# Minibinder designs against an actinomycete acyl carrier protein

The target was an acyl carrier protein from Actinomycetes.

Target sequence: MITEHSAGIIAALEDIYAEIKHVRRELNPSDHIVRDLDIDSLAAVELVVALERRFGLDLLGDGRAAGAQTVGDLVALLREAGA

Starting binder: SKKKKKNEYVLRFLINMNAEGDEDIKIMEEGIKKKDFKKARKAVIKYLKKFNKRYEEEMKESGDAQNERLIESKKLVEDVLEDFIKENQ

Backbone model:
């Protein structure tokens, strides 16, 4: 389930999370973006913006990010968008 | 237009990420349920304005790299807010 490709995406998420929250932690696919990562909607926007910049993608512009709730949802979106 | 469609997606994302905790989101949901769309739009405007204040506070405390991310994030929210203000007039 966690492939080398997905592991690379999760590592990027962990780096960006650390930049935003100023702490490091492991991010698991089952973690909810708001409930489990102790971030609010402001930080969630920052996270997606940073991901878009890192991977050269437009996640918010094509509507797929609007339904994301978990880290696993973000990983799936990034893989489908070409990350 | 593509920008208006993107603004709809950004709004859905913002609501999805904070749906349970914010009083203005609760007021928005109640307004939609009762088909009081003027009240619902007013609540969304208040919700979005809270983001602008929070971004400004964080930008005062952040470094240059974090400011660039915050500026881009703030612009996304401002674009949505502008749509709602214009539509509400």
């Amino acid at each position: 389930m966690i492939t080398e490709h997905s592991a690379g995406i999760i590592a990027a998420l962990e780096d960006i999370y650390a930049e935003i929250k100023h702490v490091r932690r492991e991010l698991n696919p089952s973690d909810h973006i708001v409930r489990d990562l102790d971030i609010d909607s402001l930080a969630a926007v920052e996270l997606v913006v940073a991901l878009e910049r890192r991977f050269g993608l437009d996640l918010l512009g094509d509507g797929r990010a609007a339904g994301a709730q978990t880290v696993g949802d973000l990983v799936a979106l990034l893989r489908e968008a070409g990350a | 237009s593509k920008k208006k469609k993107k603004n709809e997606y950004v709004l859905r994302f913002l609501i999805n990420m904070n749906a349970e905790g914010d009083e203005d989101i609760k007021i928005m949901e109640e307004g939609i349920k009762k088909k009081d769309f003027k009240k619902a739009r007013k609540a969304v405007i208040k919700y979005l304005k809270k983001f602008n204040k929070r971004y400004e506070e964080e930008m005062k405390e952040s470094g240059d790299a974090q400011n660039e991310r915050l500026i881009e994030s703030k612009k996304l929210v401002e674009d949505v807010l502008e749509d709602f203000i214009k539509e509400n007039q």

All structures were computed, and each swap's effect was inferred from a model's assessment of the interface rather than measured.

## 1. Phe13→Ile

Predicted affinity was far lower with Phe13→Ile. On the binder's first helix, Phe13 had filled a nonpolar patch formed by target Ala44, Val45, Val48, Leu60, Ala65 and Ala66. The variant could not be placed reliably, suggesting that smaller, branched isoleucine could not replace the broad ring.

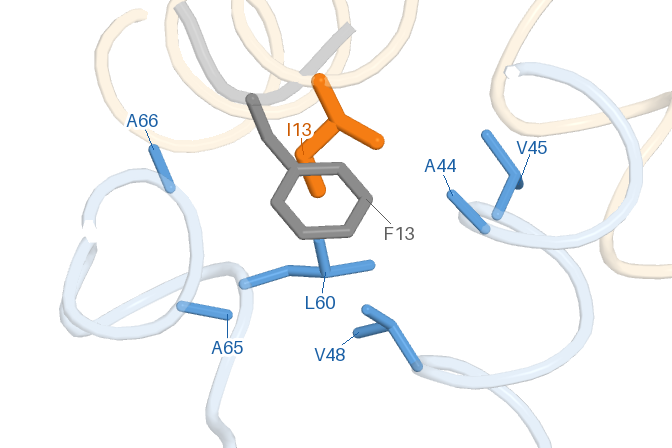
Phe13→Ile beside target Val45, Val48 and Leu60, with the old side chain gray, the new one orange and target residues blue. Only one of the repeated predictions is pictured each time, with dashes for its possible hydrogen bonds; the description keeps to bonds found in a majority of the models.

## 2. Arg54→Met

Arg54→Met was expected to enhance affinity, and this design became the parent sequence. In binder helix 3, arginine had formed a salt bridge with target Asp40 and touched Leu42; methionine lay against both. A flexible, nonpolar chain may have suited this spot better than a charge, though contacts also shifted elsewhere, including a new hydrogen bond from binder Glu58 to target His22.

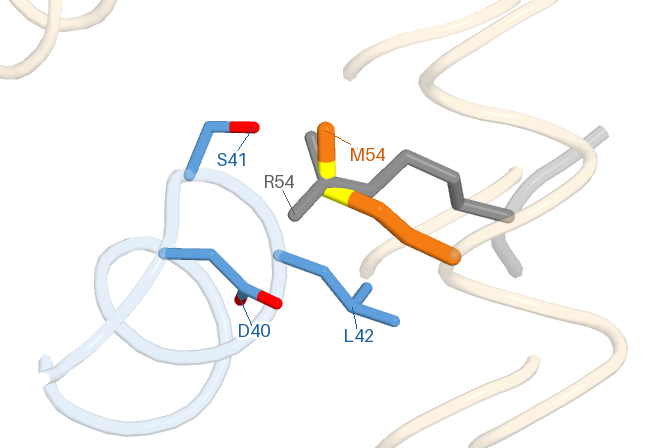
Arg54→Met with target Asp40, Ser41 and Leu42.

## 3. Arg12→Lys

Arg12→Lys lowered predicted affinity. Arginine in helix 1 had rested on target Ala66, whereas lysine found no lasting partner. Both are positive, so arginine's longer reach and flat tip probably mattered more than charge.

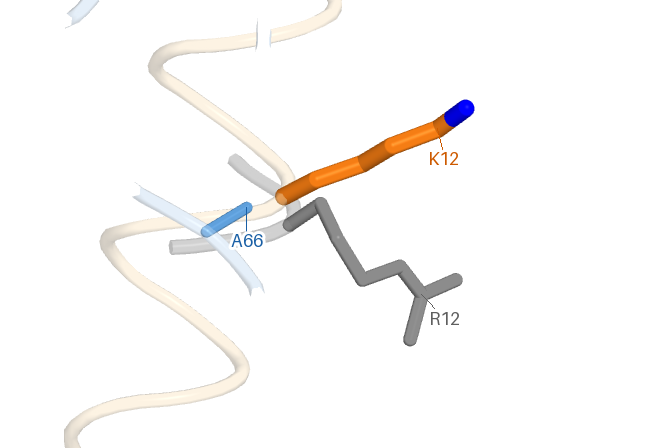
Arg12→Lys next to target Ala66.

## 4. Arg69→His

A large drop in predicted affinity followed Arg69→His. From binder helix 4, arginine had formed salt bridges with target Glu19 and Glu46 while lying across Val49 and Ala50. Histidine kept only Ala50, and was probably too short to engage either glutamate.

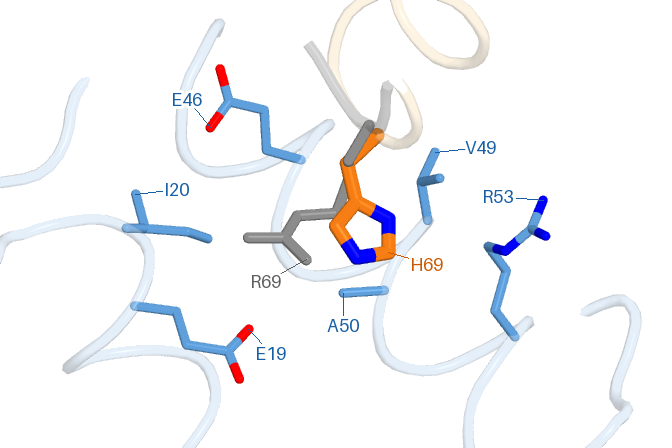
Arg69→His among target Glu19, Glu46, Val49 and Ala50.

## 5. Lys74→Gly

Lys74→Gly was expected to reduce affinity sharply. Lysine had only grazed target Leu42, so lost contact hardly explained why the variant had no dependable pose. Glycine favors flexibility and may have destabilized helix 4.

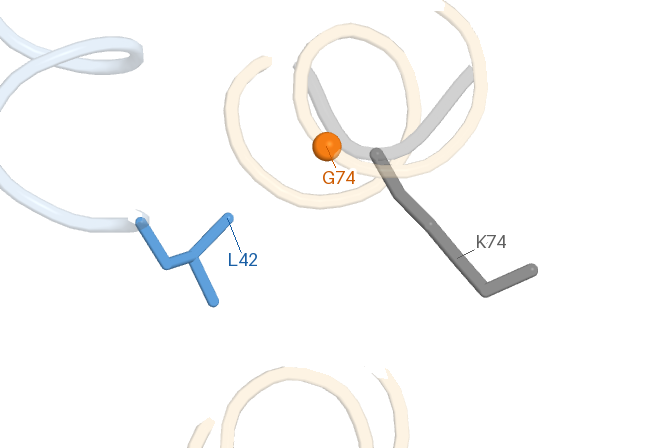
Lys74→Gly near target Leu42, with the variant laid onto the earlier design's pose.

## 6. Glu20→Arg + Glu58→Met + Glu72→Ile

Together, Glu20→Arg + Glu58→Met + Glu72→Ile gave far lower predicted affinity. Binder Glu20 had sat near target Arg35, Glu58 had hydrogen-bonded to target His22, and Glu72 had met target Val49 and paired with Arg53. No convincing complex emerged. Removing acids near basic groups, and possibly adding repulsion against Arg35, could explain this, but no single swap could be blamed.

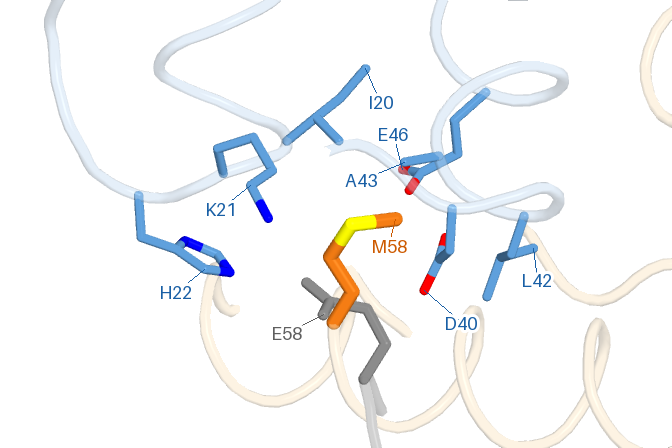
Glu58→Met near target His22, Leu42 and Glu46, with the variant laid onto the earlier design's pose.

## 7. Tyr9→Leu + Asn18→Phe + Ile45→Arg

Predicted affinity rose with Tyr9→Leu + Asn18→Phe + Ile45→Arg, and all three entered the parent sequence. In helix 1, Leu9 kept tyrosine's contacts with target Gly61 and Gly63 but lost Asp62. Asn18 had touched only target Ser41, while phenylalanine also covered Val34, Asp40 and Ala44. Binder position 45, in helix 3, had no consistent target contact before or after. The wider coverage was a plausible cause, but this design could not apportion credit.

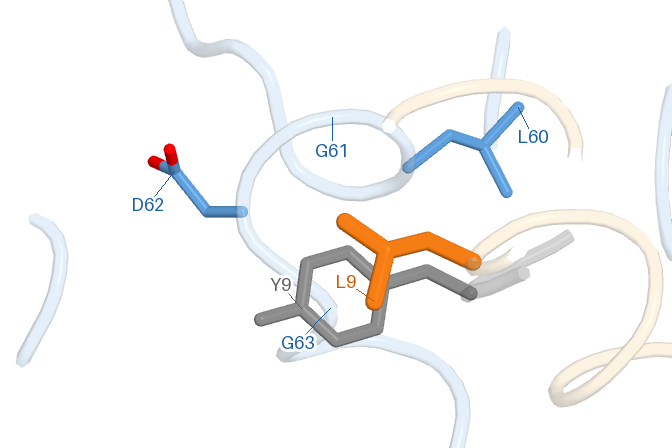
Tyr9→Leu beside target Leu60, Gly61, Asp62 and Gly63.

## 8. Met54→Pro + Glu68→Asp + Arg69→Lys

The combination Met54→Pro + Glu68→Asp + Arg69→Lys was expected to reduce affinity greatly. Binder Met54 had contacted target Asp40 and Leu42, Glu68 had paired with target Arg53, and Arg69 had bridged target Glu19 and Glu46. The variant's placement was uncertain. Proline may have disrupted helix 3, and the shorter charged chains may have missed their partners; these effects were not separable.

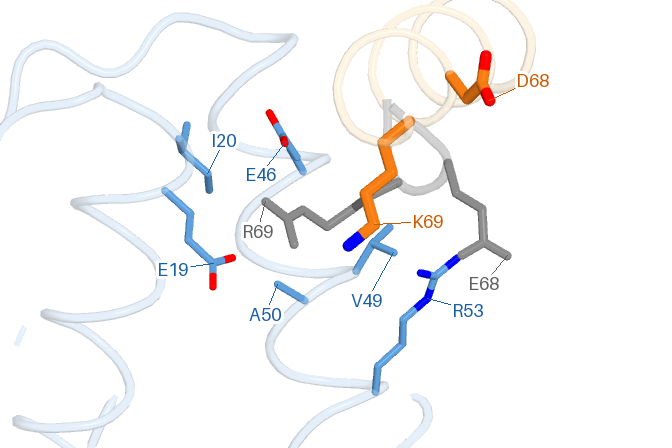
Glu68→Asp + Arg69→Lys near target Glu19, Glu46 and Arg53, with the variant laid onto the earlier design's pose.

## 9. Met17→Leu

Met17→Leu raised predicted affinity and was carried into the parent sequence. Leucine, in helix 1, preserved methionine's contacts with target Ile33 and Val34 and added Gln69, which also gained a hydrogen bond from the backbone of binder Asn16. The branched, less flexible side chain may have settled more snugly against these target loops.

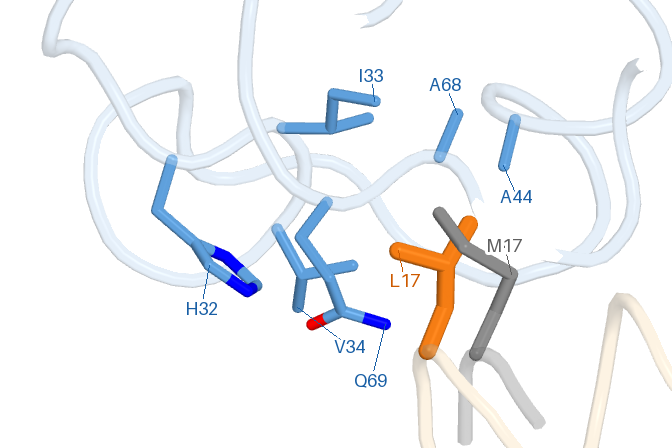
Met17→Leu with target Ile33, Val34 and Gln69.

## 10. Gln66→Arg

Gln66→Arg left predicted affinity about the same and was not kept. In helix 4, glutamine's hydrogen bond to target Glu46 became a salt bridge, and arginine also reached target Ile20. The hydrogen bond between binder Glu58 and target His22 disappeared, perhaps offsetting those gains.

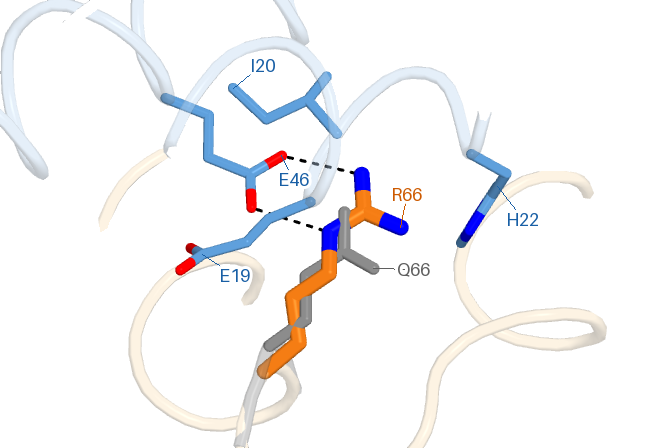
Gln66→Arg among target Glu19, Ile20, His22 and Glu46.

## 11. Met54→Arg

Predicted affinity fell with the reversion Met54→Arg. Methionine had by now touched only target Asp40; arginine restored both the salt bridge there and contact with Leu42. The added contacts did not explain the decline, but it agreed with design 2. Stripping water from the charges may have cost more than pairing them returned.

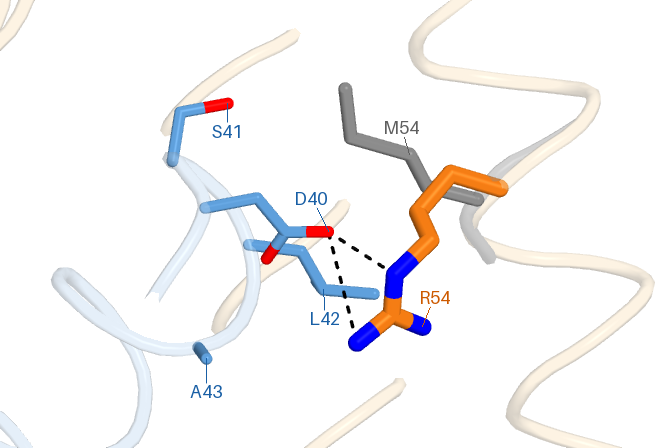
Met54→Arg with target Asp40 and Leu42.

## 12. Glu61→Ser

Glu61→Ser made little difference to predicted affinity, so the parent sequence stood. Glutamate in helix 3 had just brushed target His22, and serine hydrogen-bonded to it. Such a peripheral bond may have been worth little more than one to water.

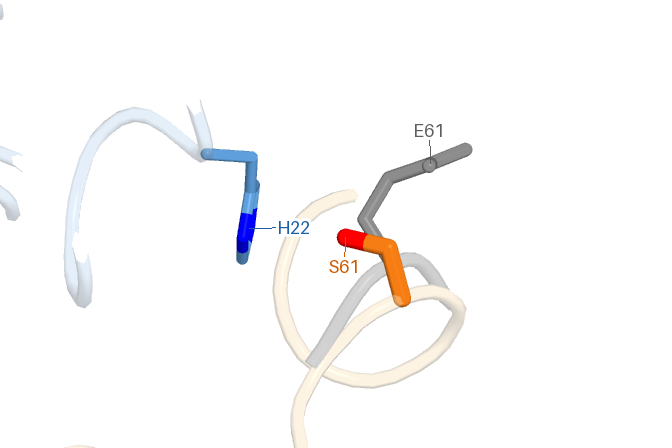
Glu61→Ser beside target His22.

## 13. Phe18→Asn

Reverting Phe18→Asn was expected to cause a large loss of affinity. Asparagine hydrogen-bonded to target Ser41 but gave up the ring's coverage of Val34, Asp40 and Ala44. Binder Leu17 also lost target Val34 while gaining Ser41 and Ala44. This isolated one swap from design 7 and supported a substantial role for Phe18, probably through surface burial.

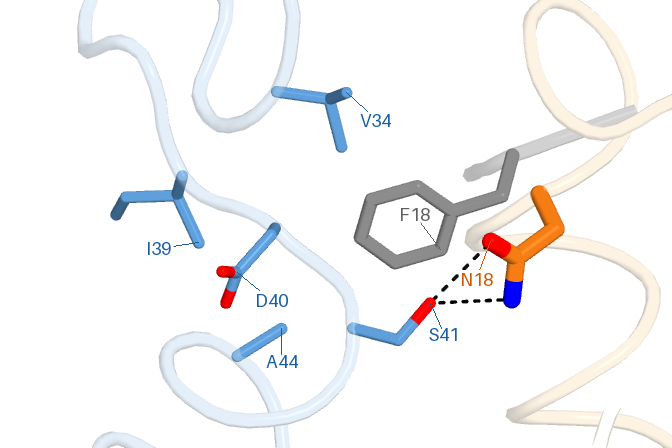
Phe18→Asn against target Val34, Asp40, Ser41 and Ala44.

## 14. Arg69→Tyr

With Arg69→Tyr, predicted affinity was essentially unchanged, and arginine was retained. Both salt bridges went, but tyrosine hydrogen-bonded to target Glu19 and lay against Glu46, Ala50 and Arg53. Set beside the histidine result, this suggested that the position needed reach and a polar tip more than positive charge.

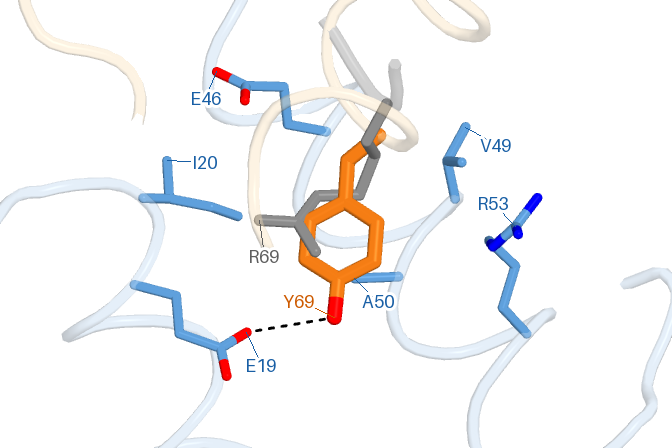
Arg69→Tyr among target Glu19, Glu46, Ala50 and Arg53.

## 15. Lys6→Gly

Lys6→Gly was expected to reduce affinity. Lysine had leaned on target Gly61, and glycine made no persistent contact. Losing that support, loosening the start of helix 1, or both could have been responsible.

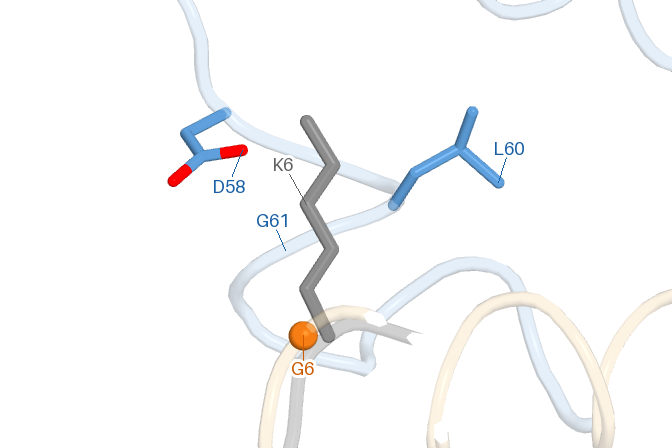
Lys6→Gly near target Asp58, Leu60 and Gly61.

## 16. Leu14→Phe

Predicted affinity was lower after Leu14→Phe. Leucine in helix 1 had only skimmed target Ser41 and Val45, whereas phenylalanine pressed against both. Binder Phe13 lost its own contact with Val45, so the added ring may have crowded an important neighbor.

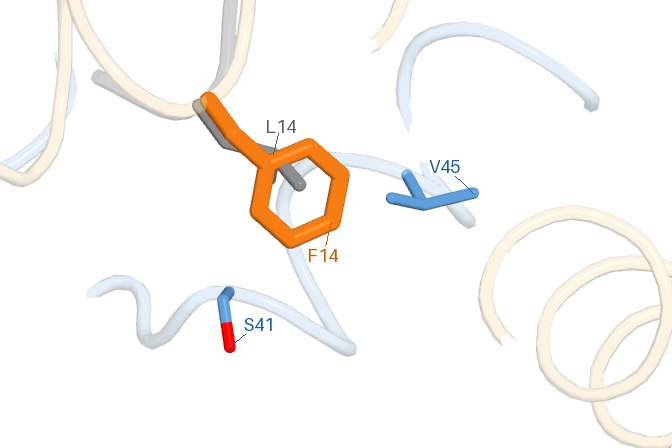
Leu14→Phe beside target Ser41 and Val45.

## What the predictions favored

Design 9 was the best overall, carrying Tyr9→Leu + Met17→Leu + Asn18→Phe + Ile45→Arg + Arg54→Met. Its interface was modelled with confidence, and its predicted affinity was far higher than the starting binder's.

Final binder: SKKKKKNELVLRFLINLFAEGDEDIKIMEEGIKKKDFKKARKAVRKYLKKFNKMYEEEMKESGDAQNERLIESKKLVEDVLEDFIKENQ

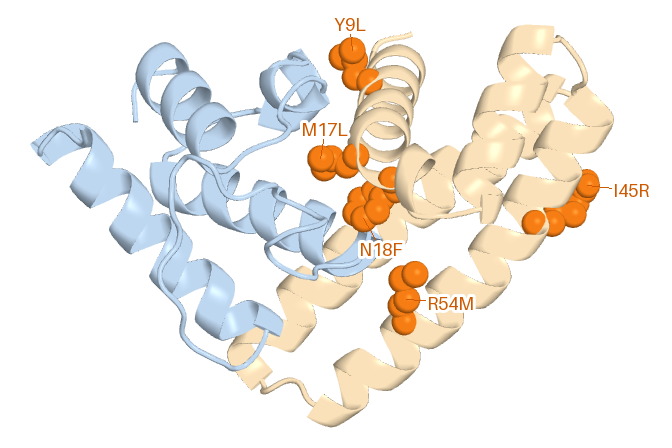
The final complex, with the target pale blue, the binder pale orange and side chains that differ from the start as orange spheres.

The predictions favored a nonpolar face on binder helix 1: Phe13 in the patch around target Val48 and Leu60, Leu17 against target Ile33 and Val34, and Phe18 over target Val34 and Ala44. Alongside these, they preferred Lys6 to glycine, Arg12 to lysine and Leu14 to phenylalanine. The separate contributions of Leu9 and Arg45 remained unresolved.

On helix 3, methionine was favored over arginine at position 54, despite the adjacent target Asp40. On helix 4, position 69 did best with a long, polar-tipped side chain, arginine or tyrosine, reaching target Glu19. The binder's acids facing target His22, Arg35 and Arg53 seemed worth keeping, though they were changed only in combinations, apart from the dispensable Glu61.

The predictions argued against shrinking either anchoring phenylalanine, adding bulk at position 14, using histidine at 69 or putting glycine in the helices. An extra salt bridge or hydrogen bond did not by itself ensure higher predicted affinity.